# Fitting a minibinder to a Streptomyces DUF3846 protein

This site mixes oily side chains with arginines and exposed backbone groups. The chemical problem is to cover the greasy parts without stranding polar groups that lose their water. The target is a DUF3846 domain-containing protein from Streptomyces, and the binder is a 64-residue minibinder with two helices.

Target sequence: MSIAMLRAVRVTPDGACRTLMVPQQEGPQRAALRDAVGGEPEHAHYGRIGGDAVCAVVHETGRLDGLPPNWLATAFIAQVRGGPLRYCLYGPVVLFGYDARPGRLTDLGDEDDAVLKTSPSDGAPTALHTRQRTTRFPPPGAPHARPEPHPRKT

Starting binder: EELTLKLFGPPLTDEELKKANKEATKELEKIAKKALKEGKFKSEEDYAIFMQEKAIETFRRILQ

Folding the sequences together gives this model.
Amino acid sequence: MSIAMLRAVRVTPDGACRTLMVPQQEGPQRAALRDAVGGEPEHAHYGRIGGDAVCAVVHETGRLDGLPPNWLATAFIAQVRGGPLRYCLYGPVVLFGYDARPGRLTDLGDEDDAVLKTSPSDGAPTALHTRQRTTRFPPPGAPHARPEPHPRKT
Amino acid sequence: EELTLKLFGPPLTDEELKKANKEATKELEKIAKKALKEGKFKSEEDYAIFMQEKAIETFRRILQ
């Protein structure tokens, strides 16, 4: 009996983008994600019904623990969703596809993988800029989610 | 696929992408320090939005 795997991409703050094969089974999946992000995994972004089809997994306390900002992964998610996140992403990021109905991780799509590995286009900044102008500030989330942008000093 | 290439440019090698991210990170660290020093933002969300816009602009310029 073969083990079902998902094809993801792990993006590190130093810019490495590497394919990562992740088990579909919940226990082995969580263990693989814990290893990949360097701590307890958290879904920092996932597409909603009618939205994008991507999920980003990060270290749940990575910002507070002083992991560096992941500018490439943050810019990628902002482009795919058509607007800014409420936070920057910190540390290693694991990117999956996401099927909002039924709410399940999938392989990262070839189109999204291609977007990750090419520069942002002229179209994406227009969408991001427009959303920035019209986005109201939502209330803060979980207590450990302190969205202070802290570049870690060494 | 052809539309994707037009929007996002030609595919990059891992080495090209790593080099671009290193260069972008260096610039974005300077931008972040200046923005925080000047204290222009009323919230962390406003700062995050600003930095995401700057990240996209920076990667576009470097990867052009």

All structures and binding effects here are computed, and only experiments could confirm them. Each round makes replacements in the baseline, the best binder so far.

## The two helices

Round 1. Binder Asn21, in helix 1, hydrogen-bonds to the backbone of target Pro13 and rests against Gly15. What does N21S do?

Prediction: The variant underperforms badly in silico, with no reliable placement on the target. Serine is polar too, but may be too short to reach that backbone.

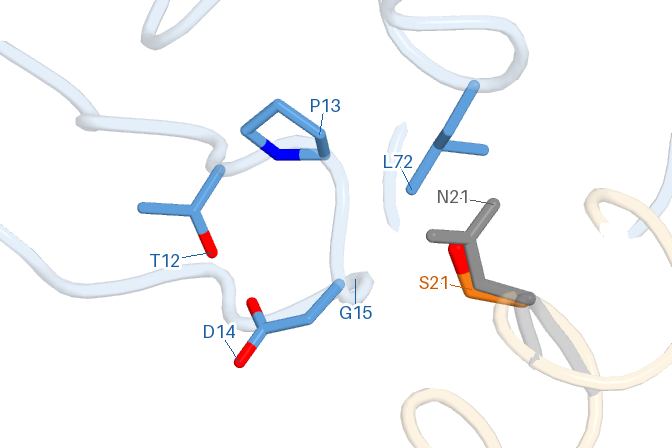
N21S near target Pro13 and Gly15, with the old side chain gray, the new one orange and target residues blue. The close-ups each come from a single predicted structure, whose polar contacts are dashed; the description keeps to bonds found in a majority of the models.

Round 2. Binder Leu12, in a loop, has no lasting contact, Asn21 bonds to target Pro13, and Glu45 in helix 2 lies against target Arg86. How do L12M, N21F and E45F fare together?

Prediction: They underperform by a wide margin in silico and leave the binding mode uncertain. Phenylalanine cannot supply asparagine's hydrogen bond, though any of the replacements could contribute.

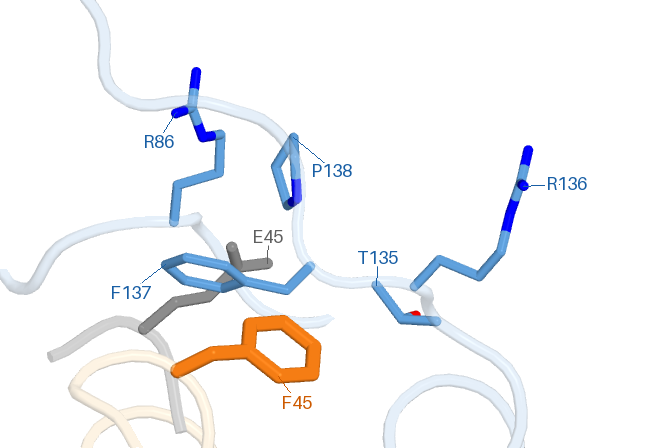
E45F near target Arg86 and Phe137.

Round 3. In helix 2, Glu45 touches target Arg86, while Tyr47 and Arg60 lack steady partners. What follows from E45L, Y47M and R60P?

Prediction: This set underperforms in silico, and no dependable pose emerges. Removing an acid beside arginine and putting proline in a helix are both plausible costs.

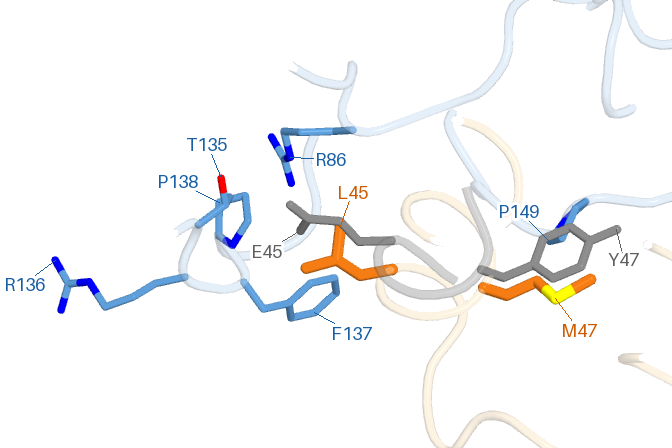
E45L and Y47M with target Arg86 and Phe137.

Round 4. Leu28 in helix 1 packs against target Trp71, whereas loop residue Pro10 and helix 2's Glu53 make no regular contact. What about P10Y, L28N and E53F?

Prediction: The trio underperforms heavily in silico, without a trustworthy pose. Polar asparagine may cover the tryptophan poorly, but its effect is not isolated.

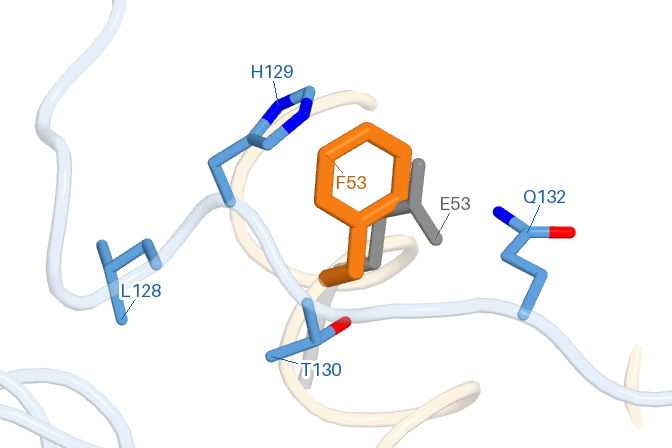
E53F near target His129 and Thr130.

Round 5. How does L28Y alone, again at the leucine touching target Trp71, compare?

Prediction: It too underperforms severely in silico and cannot be placed with confidence. Tyrosine is larger and more rigid, so this spot may need leucine's shape as well as its oiliness.

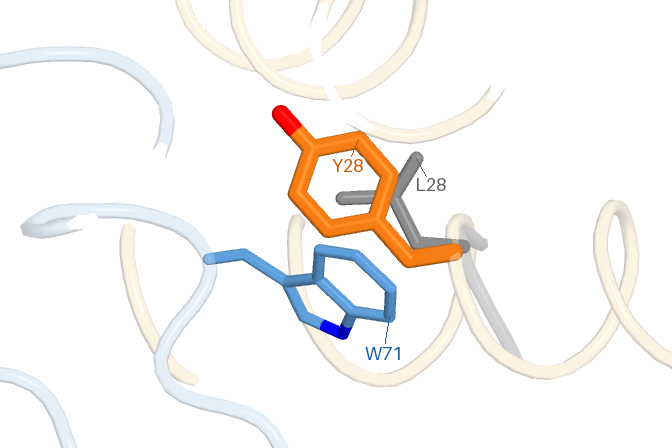
L28Y beside target Trp71.

Round 6. Leu17 in helix 1 sits on target Cys17 and Leu72. What is the effect of L17K?

Prediction: Lysine underperforms in silico, leaving the pose unresolved. A charge is probably unwelcome on this nonpolar patch.

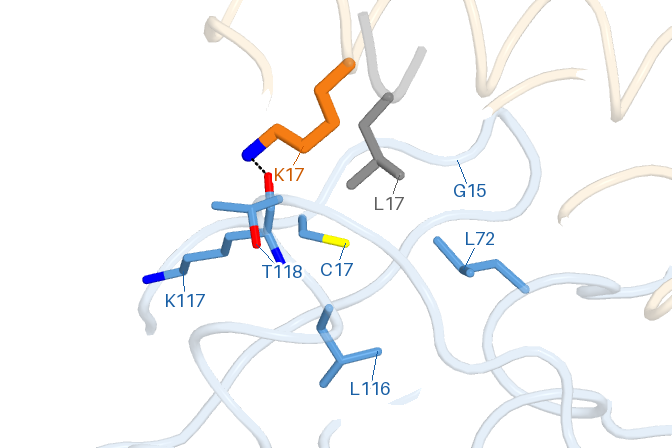
L17K near target Cys17 and Leu72.

## The N-terminal tail and helix 2

Round 7. Glu1, at the tip of the binder's tail, has no stable contact. What does E1S change?

Prediction: It outperforms the baseline by a large margin in silico and takes its place. The pose shifts, but Ser1 only grazes target Arg7, so its contacts do not explain the gain.

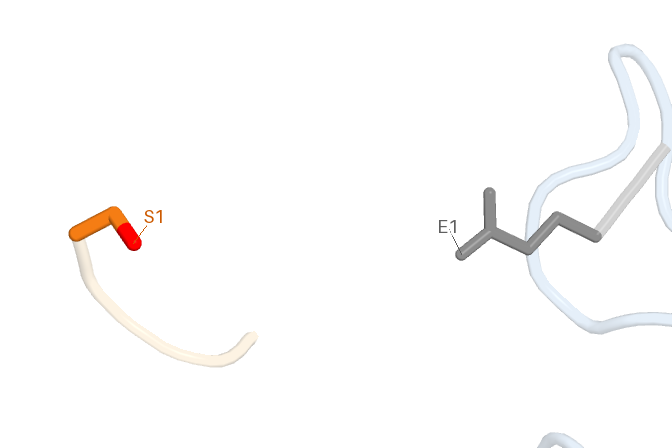
E1S at the binder's N-terminus.

Round 8. Tail residue Leu7 touches target Phe76, and Pro10 has no steady partner. Gln52 in helix 2 meets target Thr74, Pro84 and Leu85, bonding to the Leu85 backbone. How do L7F, P10I and Q52E perform?

Prediction: In silico, they underperform sharply. Phe7 adds contacts with target Leu72 and Ala75, and Glu52 adds a bond to the Arg86 backbone. In the shifted pose, however, binder Leu5 leaves target Cys17 and Leu95, and binder Thr25 leaves Trp71. Lost packing or a partly buried acid may outweigh the additions.

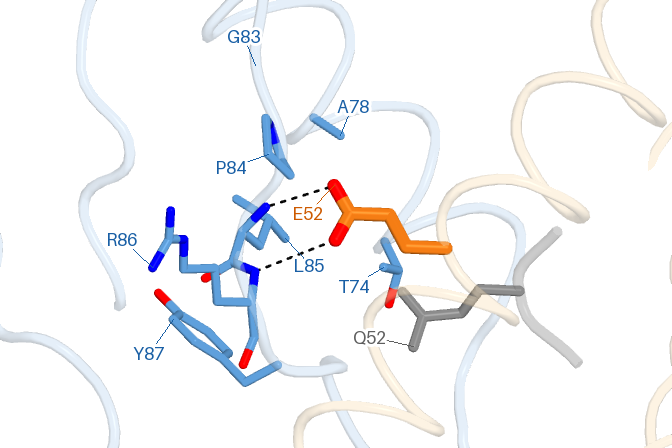
Q52E among target Thr74, Pro84, Leu85 and Arg86.

Round 9. Ala48 in helix 2 rests on target Tyr87. What happens with A48D?

Prediction: Aspartate outperforms alanine in silico and enters the baseline. It keeps the Tyr87 contact, forms a salt bridge with target Arg63, and hydrogen-bonds to Tyr90 and the Cys88 backbone. As the pose adjusts, binder Glu44 gives up its own Arg63 bridge and bonds to the target Thr135 backbone. The short acid probably suits this spot because several donors surround its charge.

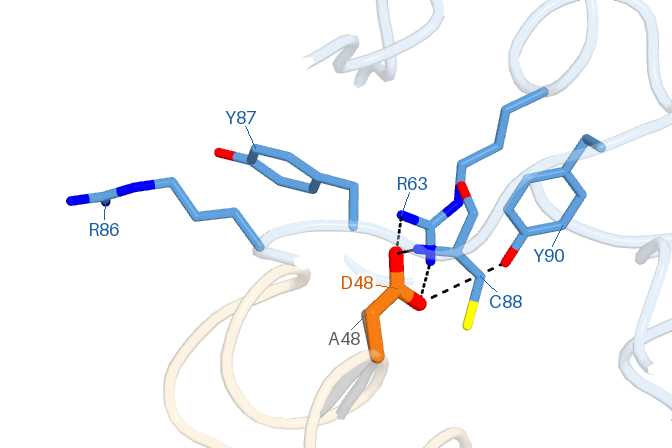
A48D with target Arg63, Tyr87, Cys88 and Tyr90.

## Around target Cys17 and Arg18

Round 10. Binder Leu17 still covers target Cys17 and Leu72. How does L17R fare?

Prediction: Arginine underperforms markedly in silico. It retains both contacts and bonds to the target Gly15 backbone, but brings positive charge close to target Arg18. The pose moves, and binder Leu3 loses contacts with the target's strands. Together with the lysine result, this suggests that positive charge fits poorly here.

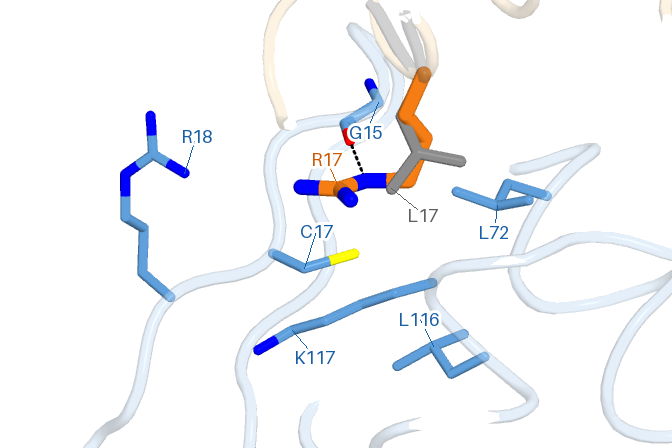
L17R near target Cys17, Arg18 and Leu72.

Round 11. In the tail, Leu3 touches target Arg7, Val9 and Leu108 and bonds through its backbone to Thr19, while Lys6 touches Val115. Binder Gln52 contacts target Thr74, Pro84, Leu85 and Cys88. What comes of L3A, K6I and Q52A?

Prediction: The combination outperforms in silico and is carried forward. Ala3 lies against target Val9 and Arg18, the Ile6 backbone bonds to Gln79, and Ala52 keeps only Leu85. Binder Ile49 and Ile56 gain target Arg86 and Gln79, respectively. Smaller side chains may let the binder settle differently, but no single replacement can take the credit.

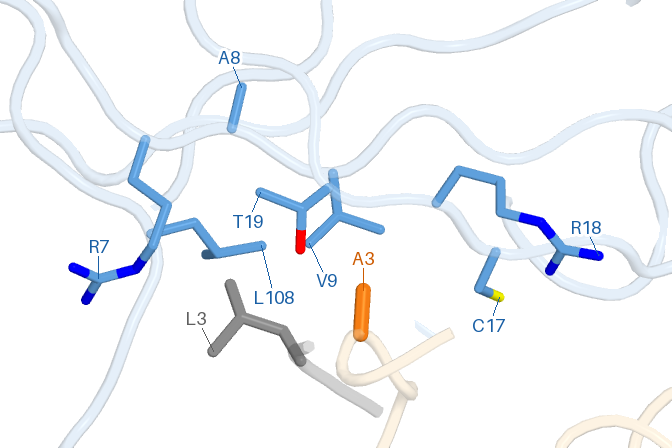
L3A near target Val9, Arg18 and Thr19.

## The loops and the rim

Round 12. Binder loop residue Phe41 has no persistent contact at this point. What does F41I do?

Prediction: It matches the baseline in silico and is not kept. Ile41 finds no partner either, and the bond from binder Ile6 to target Gln79 disappears without evident cost.

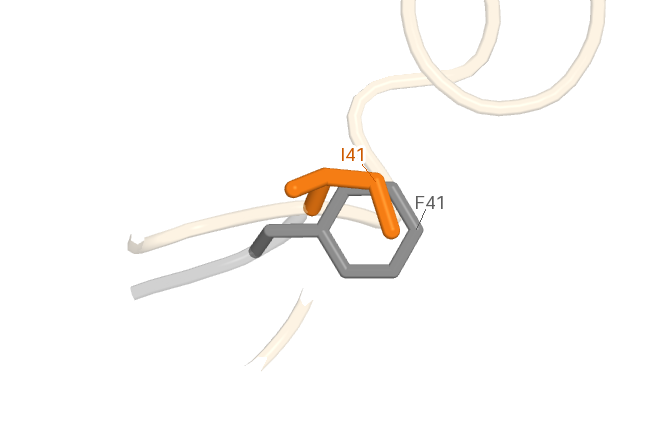
F41I in a binder loop.

Round 13. Thr4 in the tail brushes target Cys17. How does T4P compare?

Prediction: The two are about level in silico, so threonine stays. In a shifted pose, Pro4 skims target Leu116, suggesting that this position contributes little.

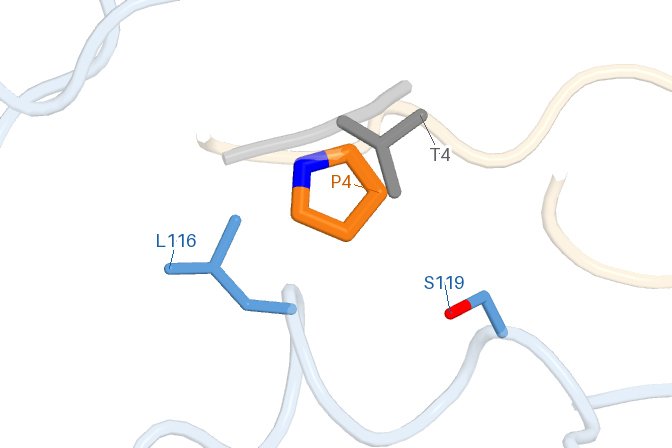
T4P near target Leu116 and Ser119.

Round 14. Binder Glu2 makes glancing contact with target Thr19. What is the result of E2D?

Prediction: It ties in silico, leaving the baseline unchanged. Asp2 packs against target Arg18 and hydrogen-bonds with Thr19, while binder Ile6 loses its Gln79 bond. Bonds on a flexible tail may do little more than displace water.

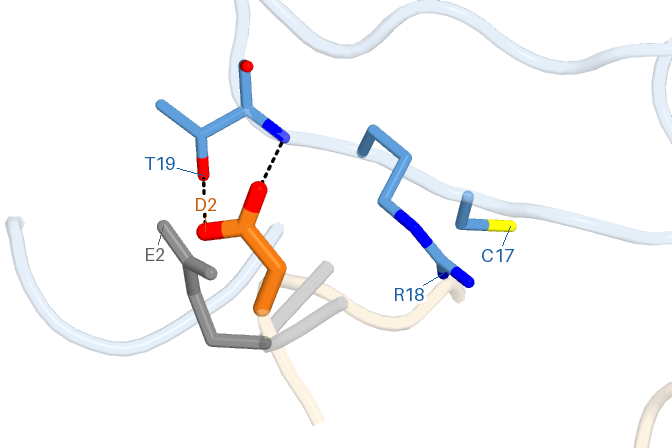
E2D beside target Arg18 and Thr19.

Round 15. Tyr47 in helix 2 lightly touches target Arg63 and Tyr90. What follows when Y47F removes its hydroxyl?

Prediction: Performance holds steady in silico, and tyrosine is retained. Phe47 has no steady contact, so the hydroxyl seems dispensable. The tail rearranges, with binder Leu5 losing packing as Ile6 and Leu7 reach target Val9.

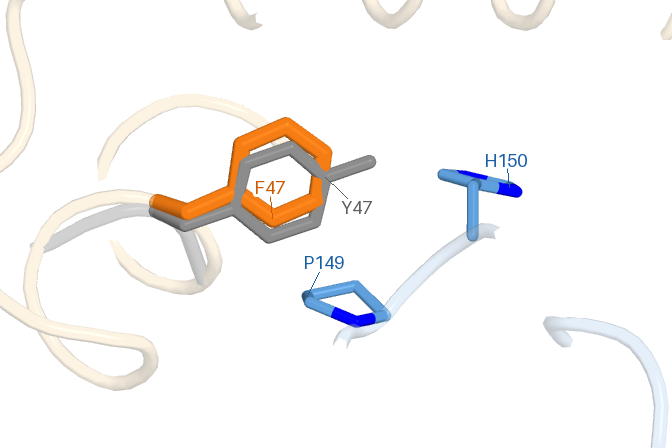
Y47F near target Pro149 and His150.

## The helical face and its flanks

Round 16. Ala55 in helix 2 just reaches target Trp71, Thr74 and Ala75. How does A55E fare?

Prediction: Glutamate underperforms drastically in silico, with no credible pose. Alanine's light contacts probably conceal a tight space that cannot take a longer, charged side chain.

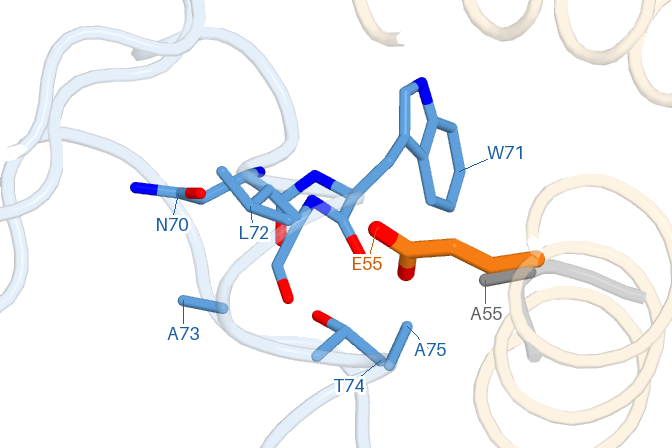
A55E against target Trp71, Thr74 and Ala75.

Round 17. Lys33 in helix 1 has no regular target partner. What does K33N change?

Prediction: The variant is comparable in silico and is not adopted. Asn33 also lacks a partner, and the tail again trades Leu5 contacts for others, apparently at no cost.

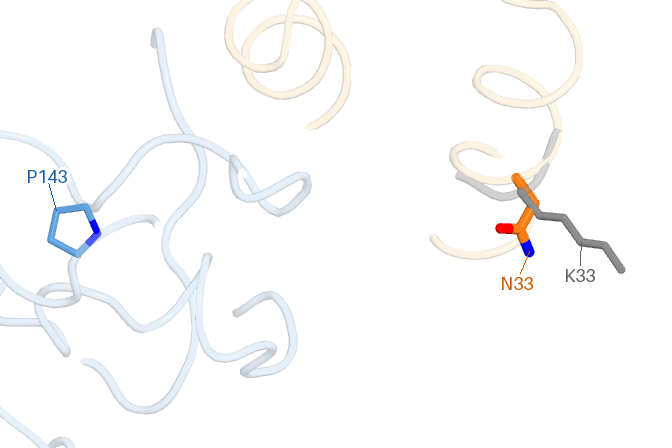
K33N with target Pro143.

Round 18. Binder Lys33 makes no steady contact, Glu44 touches target Thr134 and bonds to the Thr135 backbone, and Ile49 lies on target Arg86. What do K33F, E44I and I49D do together?

Prediction: They underperform in silico. Asp49 gains a salt bridge with target Arg86, but Ile44 loses the hydrogen bond and only brushes Arg63, and Phe33 finds no partner. The lost bond may matter, although the effects cannot be separated. Binder Leu5 also loses packing, as it did harmlessly before.

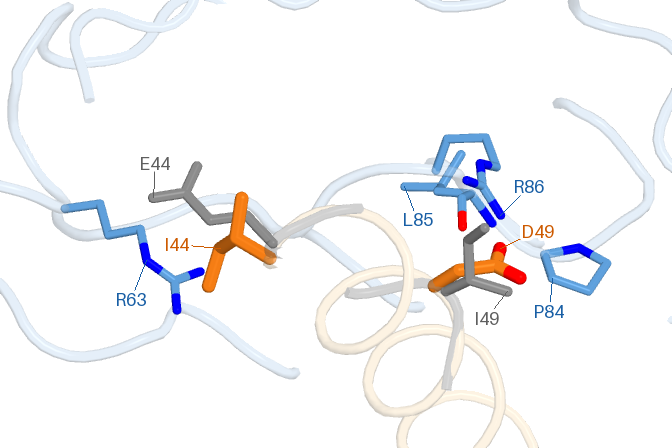
E44I and I49D near target Arg63, Leu85 and Arg86.

## The whole interface

The best design comes from round 11 and carries E1S, L3A, K6I, A48D and Q52A. It far outperforms the starting binder in silico, with a confidently predicted interface.

Final binder: SEATLILFGPPLTDEELKKANKEATKELEKIAKKALKEGKFKSEEDYDIFMAEKAIETFRRILQ

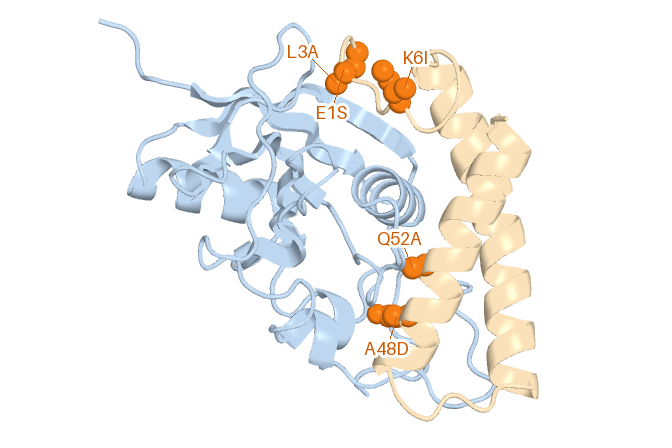
The final complex, with the target pale blue, the binder pale orange and side chains that differ from the start as orange spheres.

The predictions favor nonpolar cover for target Trp71, Leu72 and Ala75, supplied by binder Leu17, Leu28, Met51, Ile56 and Phe59, with a small alanine at 55. Tail residues Leu5 and Leu7 extend this cover to target Phe76, although the tail tolerates other arrangements.

They also favor polar groups with well-placed partners: binder Asn21 for the target backbone at Pro13, and Asp48 for target Arg63, Cys88 and Tyr90. Binder Glu44 and Glu45 meet target Thr135 and Arg86, but neither is tested alone. Serine is preferred to glutamate at binder position 1 for unclear reasons, while Ala3, Ile6 and Ala52 are supported only as a group.

In the binder, the predictions argue against positive charge at 17, serine at 21, tyrosine at 28 and glutamate at 55, and against assuming that an extra hydrogen bond or salt bridge improves a design.